User: An exposed leucine on a helix of this ASCH domain-containing protein sits among several side chains of a bound nanobody. Here are the sequences, each numbered sequentially rather than by an antibody scheme.

Target: MKALTVKQPWALAIILDGKDVENRSRPTKYRGQLYIHAGKGWAPEGSDTVFQLTGVHYSTGSLAHGMVIGTVDLIDCHHASECADWAETGSACSEWALADQWHWILTNPRALACPFPEKGKLGLWNLAEVP

Starting nanobody: QVQLQESGGGLVQPGGSLRLSCAASGRTEGALRVSWFRQAPGKEREFVAVAPWDSPTAFYADSVQGRFTVSRDDAKNTVYLQMNSLKPEDTAVYYCAILIRLSPSSLKSYWGQGTQVTVSS

Co-folded model of the target and the binder:
Amino acid sequence: MKALTVKQPWALAIILDGKDVENRSRPTKYRGQLYIHAGKGWAPEGSDTVFQLTGVHYSTGSLAHGMVIGTVDLIDCHHASECADWAETGSACSEWALADQWHWILTNPRALACPFPEKGKLGLWNLAEVP
Amino acid sequence: QVQLQESGGGLVQPGGSLRLSCAASGRTEGALRVSWFRQAPGKEREFVAVAPWDSPTAFYADSVQGRFTVSRDDAKNTVYLQMNSLKPEDTAVYYCAILIRLSPSSLKSYWGQGTQVTVSS
Repeated sequence: MKALTVKQPWALAIILDGKDVENRSRPTKYRGQLYIHAGKGWAPEGSDTVFQLTGVHYSTGSLAHGMVIGTVDLIDCHHASECADWAETGSACSEWALADQWHWILTNPRALACPFPEKGKLGLWNLAEVP
Repeated sequence: QVQLQESGGGLVQPGGSLRLSCAASGRTEGALRVSWFRQAPGKEREFVAVAPWDSPTAFYADSVQGRFTVSRDDAKNTVYLQMNSLKPEDTAVYYCAILIRLSPSSLKSYWGQGTQVTVSS
């Protein structure tokens, strides 16, 4: 089972706020189910972006951390320079996409019925068994 | 085109309980999640709880974890916030909000008018 550690509030945004692009400095060839692990870190710029896009502000530390909270399907990966919407309109493929980043395209977000604690790791990592 | 109405607020002593309701009416196509927020006088609005629109799973702010519980009645399009072990610090106007995807590139939050919760001896 593949997992990805994401700082809050980005992790919750992937599962609940429609964040369908994860911005990374490196690509991946992995496709399929991806467990989202909310890391212990907080991304302050994430609070601002979520507020701008949804009108909701999550205060620092207000969300679950150190836990696997949901799943998505990783269905595509492209660099911003190859993004079709950038080429046509000069705008991103998603309101969540950033310039000069690899866009990991996520779909089918699902919250776990029972989020569980887990230690995070860098990049894509293997989650042993899900309870 | 969606309207939210909170109810169930009131005055309660510390340690008491209240159940808030958030009734949604109108068009909910594209709804992603429903949230509870609160705002005390002179403070910024703060996150309380959030749940997917189509699932009973909820996530909570640390300050209310273990004391507050979200539930829902799908037949009534109503979300509840059960608040137990209330503290004076929980005194606020409580709001529900729904996030709706209007199009592939557009999200919008809709807010209720709020309901006052006062925890005082």

How do they meet?

Model: That leucine is the target's Leu16, and the nanobody's CDR2 covers it. CDR3 reaches the target's Thr54, Glu95 and Trp96, while framework phenylalanines rest against its Val56, Tyr58 and Leu63. All structures and outcomes here are computed predictions, with no experimental check.

User: In CDR3, Ser106 only grazes the target's Glu95. Would you expect Ser106Pro to help engagement?

Model: No, predicted engagement seems unaffected. Proline makes no lasting contact, so the serine probably contributes little. The starting design remains the current lead.

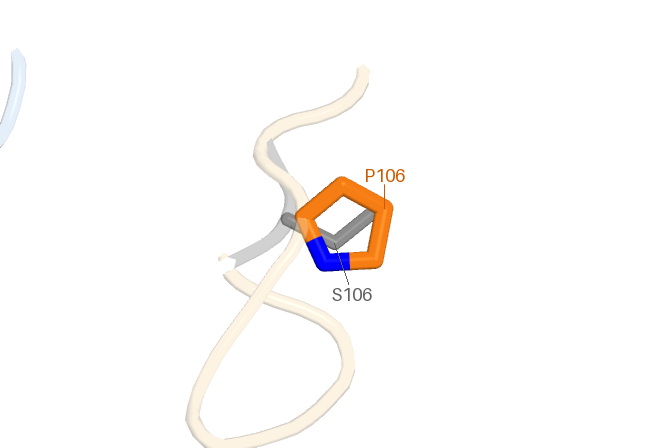
Ser106Pro, with the old side chain gray and the new one orange; target residues, blue in these close-ups, are too distant to appear. The close-ups each come from a single predicted structure, whose polar contacts are dashed; the text counts only contacts that most of the models share.

User: Neighboring Ser105 also brushes the target's Glu95. Is Ser105Arg beneficial, detrimental or neutral?

Model: Beneficial, by a large predicted margin, and it becomes the current lead. Arginine lightly touches the target loop from Ser91 to Glu95. Its reach and positive charge may suit this acidic neighborhood, though such faint contacts don't fully explain the gain.

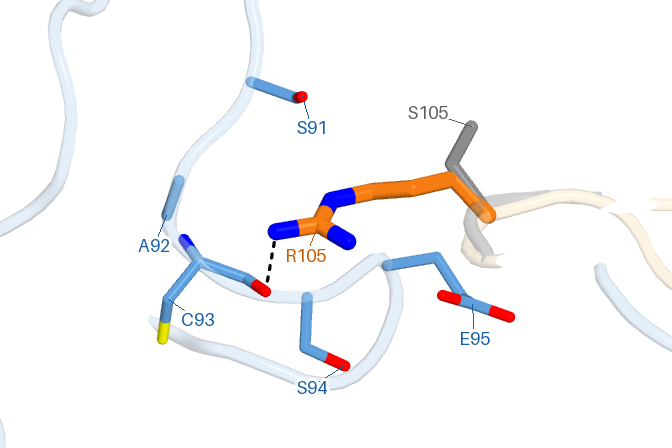
Ser105Arg beside target residues Ser91 to Glu95.

User: Leu107 in CDR3 rests against the target's Trp96. Does Leu107Phe disrupt association?

Model: Yes, predicted association is badly disrupted. Phenylalanine meets the target's Gly18 instead of Trp96, and the binder's Arg101 loses its salt bridge to Glu95. The rigid ring probably fits poorly and displaces its neighbors.

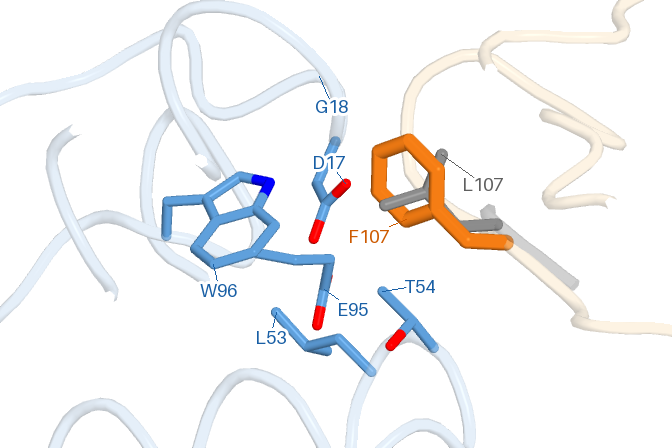
Leu107Phe near target Gly18, Glu95 and Trp96.

User: Arg33 in CDR1 leans on the target's Leu16 and forms a salt bridge with its Asp17, while Asp54 in CDR2 has no stable contact. Is Arg33Asn + Asp54Asn an improvement?

Model: Yes, a predicted improvement, and both changes join the current lead. Asn33 hydrogen-bonds to the target's Asp17 and Leu16 backbone, while Asn54 still makes no stable contact. A short amide may fit here more neatly than arginine, but neither change is isolated, so the credit can't be assigned.

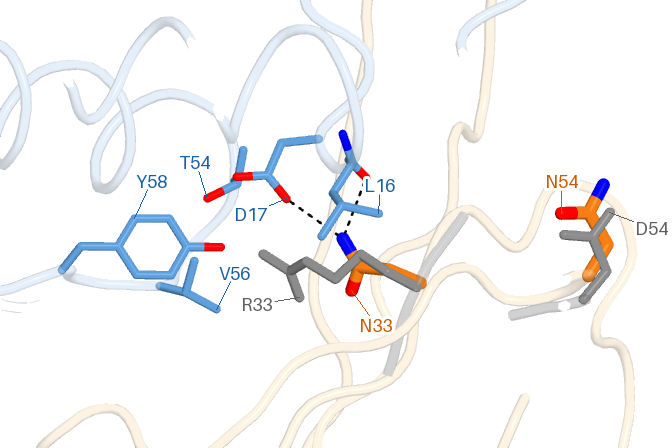
Arg33Asn + Asp54Asn, with target Leu16, Asp17 and Thr54.

User: Phe59 in CDR2 nestles among the target's Leu12, Leu16, Ile69, Ala111 and Pro115. Ser109 in CDR3 hydrogen-bonds to the target's Thr54 backbone. Does Phe59Trp + Ser109Leu raise binding?

Model: It doesn't; predicted binding drops sharply. Tryptophan loses Leu12, and leucine trades the hydrogen bonds for contact with the target's Thr54, Gly55 and Val56. An oversized ring or the lost polar anchor could be responsible.

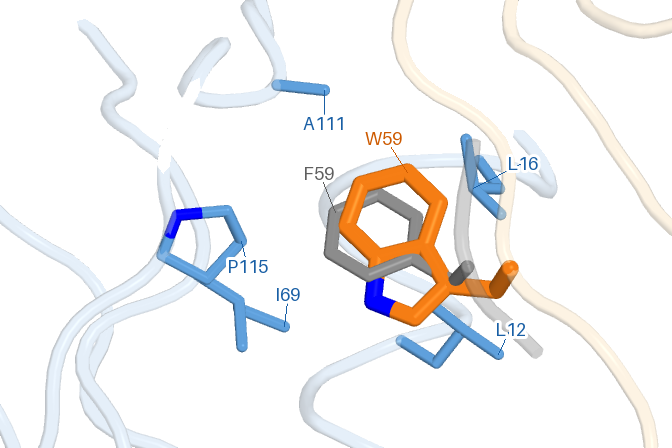
Phe59Trp among target Leu12, Leu16, Ile69, Ala111 and Pro115.

User: Val50 in CDR2 touches the target's Leu12 and Leu16, and Leu107 still lies against its Trp96. Should Val50Ala + Leu107Phe help?

Model: No, the model expects it to hinder engagement. Alanine scarcely reaches Leu16, and phenylalanine shifts to the target's Gly18 and Thr54. The binder's Arg101 again loses its bridge to Glu95, though Arg105 picks one up. Leu107Phe already does poorly alone, so alanine's share is unclear.

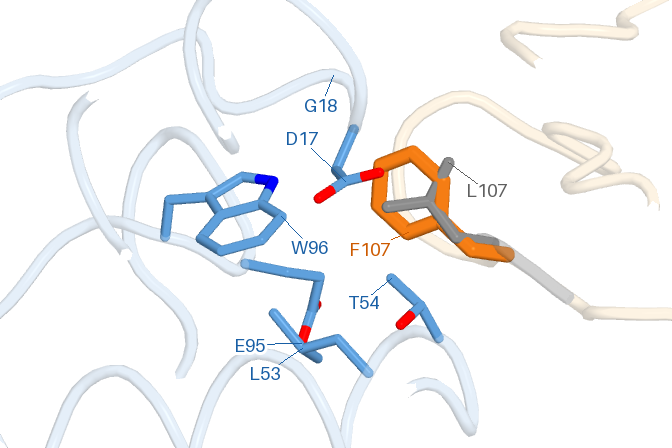
Leu107Phe in the double variant, near target Gly18, Thr54 and Trp96.

User: Phe59 occupies that hydrophobic patch, and Leu99 in CDR3 lies against the target's Asp17 and Thr54. Which label fits Phe59Tyr + Leu99Lys: beneficial, detrimental or neutral?

Model: Strongly detrimental in the prediction. The model cannot place this variant reliably, so there are no contacts to interpret. Burying either a hydroxyl or a charge could be costly.

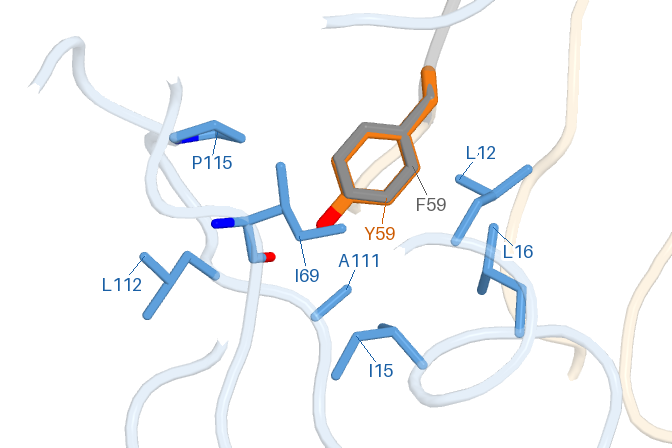
Phe59Tyr overlaid on the earlier design's pose, near target Leu12, Leu16 and Ile69.

User: Does Leu107Met, replacing the leucine against the target's Trp96, disrupt association?

Model: No, predicted association is about the same, and the current lead keeps leucine. Methionine retains Trp96 and also reaches the target's Leu53. A flexible aliphatic chain seems to fit where phenylalanine doesn't.

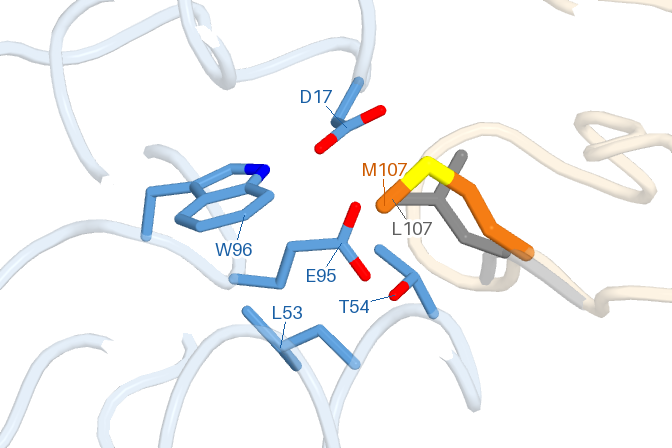
Leu107Met beside target Leu53 and Trp96.

User: Pro52 in CDR2 sits against the target's Leu16. Does Pro52Gly improve binding?

Model: No; predicted binding is neither better nor worse, so proline stays. Glycine hardly touches Leu16, while the binder's Thr57 gains contact with the target's Pro115 and Arg105 hydrogen-bonds to its Ser91. These may offset the loss, or proline's contact may matter little.

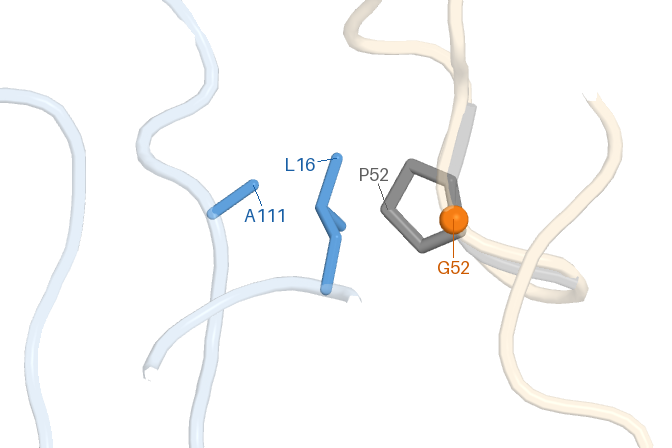
Pro52Gly near target Leu16 and Ala111.

User: With Pro52 on the target's Leu16 and Ser106 skimming its Glu95, does Pro52Leu + Ser106Gly raise binding?

Model: It doesn't; it greatly lowers predicted binding. Leucine touches the target's Leu16 and Arg110, glycine makes no lasting contact, and the binder's Thr57 loses its hydrogen bond to the target's Leu112 backbone. Added bulk may push CDR2 out of place, although glycine could also loosen CDR3.

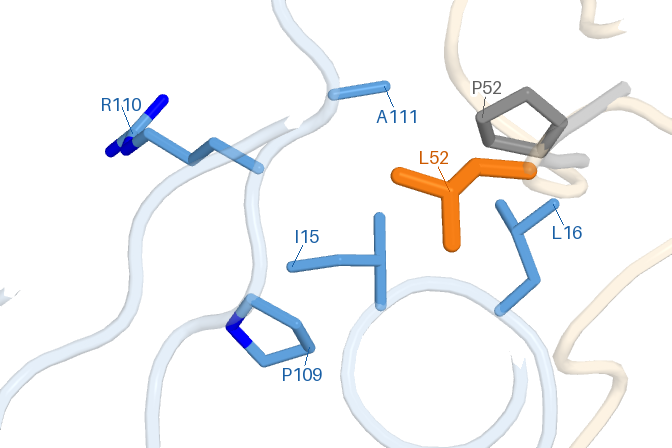
Pro52Leu near target Leu16, Arg110 and Ala111.

User: Ala51 in CDR2 just brushes the target's Leu16. Arg101 in CDR3 bonds to the target's Gly18 backbone and pairs with its Glu95. Would Ala51Tyr + Arg101Val help engagement?

Model: No, it is expected to hinder it severely, and no trustworthy binding pose emerges. Valine cannot supply arginine's polar bonds, and tyrosine may crowd CDR2, but their effects can't be separated.

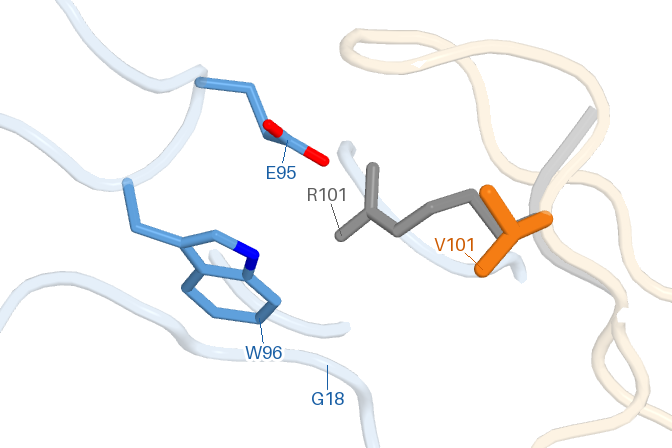
Arg101Val overlaid on the earlier design's pose, beside target Gly18, Glu95 and Trp96.

User: How would you label Arg101His, which alone replaces that partner of the target's Gly18 and Glu95?

Model: Detrimental, according to the prediction. Histidine holds no lasting contact, and new contacts between the binder's Arg105 and the target's Cys93 don't make up for it. Shorter and mostly uncharged, histidine probably can't bridge Gly18 and Glu95.

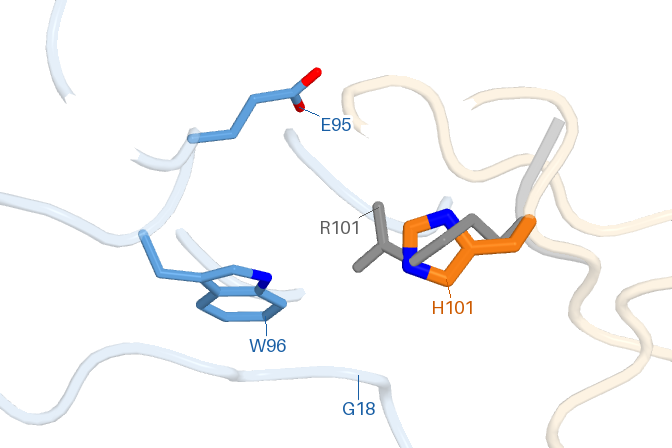
Arg101His with target Gly18, Glu95 and Trp96.

User: Ser109 bonds to the target's Thr54 backbone through both its hydroxyl and its own backbone. Does Ser109Phe disrupt association?

Model: Yes, the predicted disruption is large. The ring lies along the target's Thr54, Gly55 and Val56, but the hydrogen bonds vanish, as does the one from the binder's Thr57 to the target's Leu112. As with leucine here, hydrophobic contact seems a poor substitute for a close polar fit.

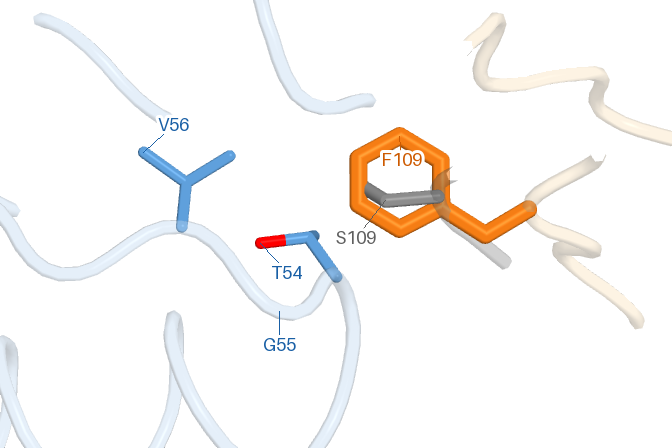
Ser109Phe against target Thr54, Gly55 and Val56.

User: Is Ser106Asn an improvement on the serine that grazes the target's Glu95?

Model: No; modelled binding is essentially level, and serine stays. Asparagine touches Glu95 just as faintly. Together with the proline result, this suggests a tolerant position at the interface's edge.

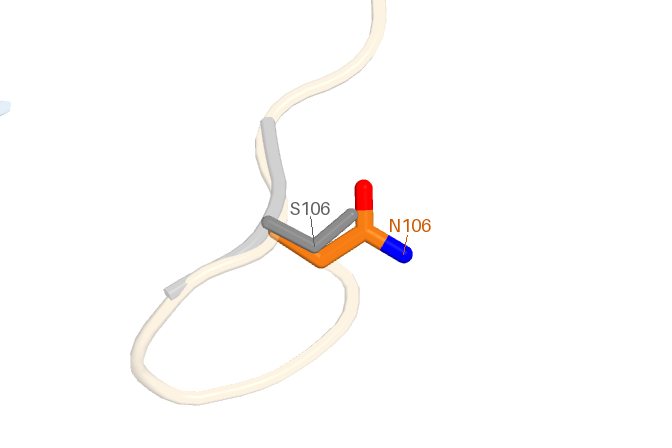
Ser106Asn, with no target residue near enough to be drawn.

User: Does Ser109Asp, at the serine bonded to the target's Thr54, raise binding?

Model: It doesn't; predicted binding falls steeply, and the model finds no dependable placement. Aspartate is fairly small, but it cannot donate serine's hydrogen bond, and its charge would probably sit badly beside a backbone carbonyl.

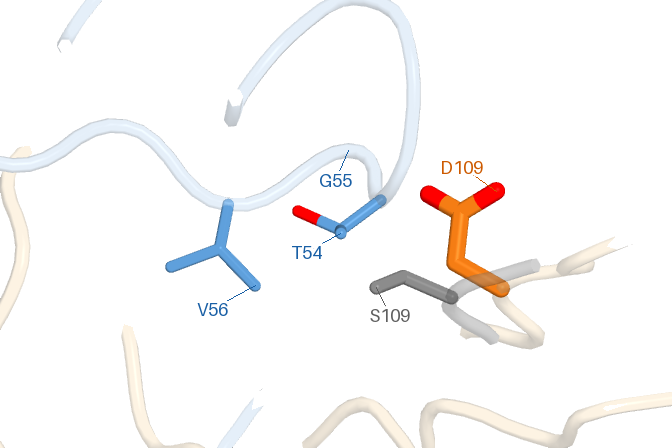
Ser109Asp near target Thr54, Gly55 and Val56.

User: Val50 and Phe59 both touch the target's Leu12 and Leu16, with Phe59 also reaching Ile69, Ala111 and Pro115. Would you expect Val50Ile + Phe59Ile to help?

Model: No, it should hinder engagement greatly, going by the prediction. Both isoleucines retain only Leu16, and the binder's Thr57 loses its hold on the target's Leu112. Isoleucine probably can't span the patch as the flat ring does, though the change at position 50 may contribute.

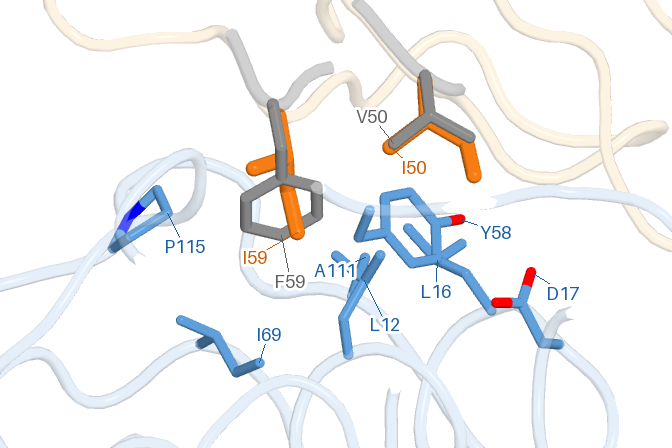
Val50Ile + Phe59Ile among target Leu12, Leu16, Ile69 and Pro115.

User: Which design is best overall?

Model: The one carrying Arg33Asn + Asp54Asn + Ser105Arg, which is predicted to bind far better than the start, with a confidently modelled interface. In it, Arg105 forms a salt bridge with the target's Asp85 and a hydrogen bond to its Ala92 backbone.

Final nanobody: QVQLQESGGGLVQPGGSLRLSCAASGRTEGALNVSWFRQAPGKEREFVAVAPWNSPTAFYADSVQGRFTVSRDDAKNTVYLQMNSLKPEDTAVYYCAILIRLSPRSLKSYWGQGTQVTVSS

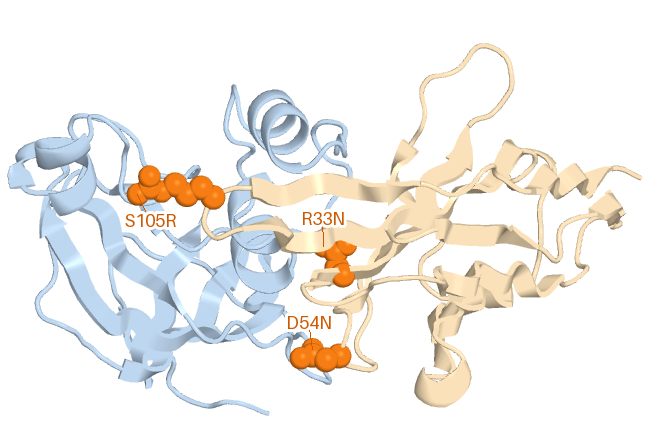
The final complex, with the target pale blue, the binder pale orange and the changed side chains as orange spheres.

User: What does this target want from a binder?

Model: The predictions favor snug hydrophobic cover around the target's Leu16, supplied by the binder's Phe59 and Val50, with a small residue at 52 and Thr57 bonded to the target's Leu112 backbone. Every variant replacing Phe59 does much worse, although each carries a second change. The binder's Asn33 offers hydrogen bonds to the target's Leu16 and Asp17, and its framework Phe37, Phe47 and Trp111 cover the target's Val56, Tyr58 and Leu63.

In CDR3, they favor arginines at 101 and 105 for the target's Glu95 and Asp85, leucine or methionine at 107 against its Trp96, and serine at 109 for its Thr54 backbone. Binder position 106 tolerates proline or asparagine.

They argue against phenylalanine at 107, bulk or negative charge at 109, and giving up Arg101, and more tentatively against larger side chains at 51 and 52 or lysine at 99. Extra hydrophobic contact is not predicted to pay when it costs a well-placed hydrogen bond or salt bridge.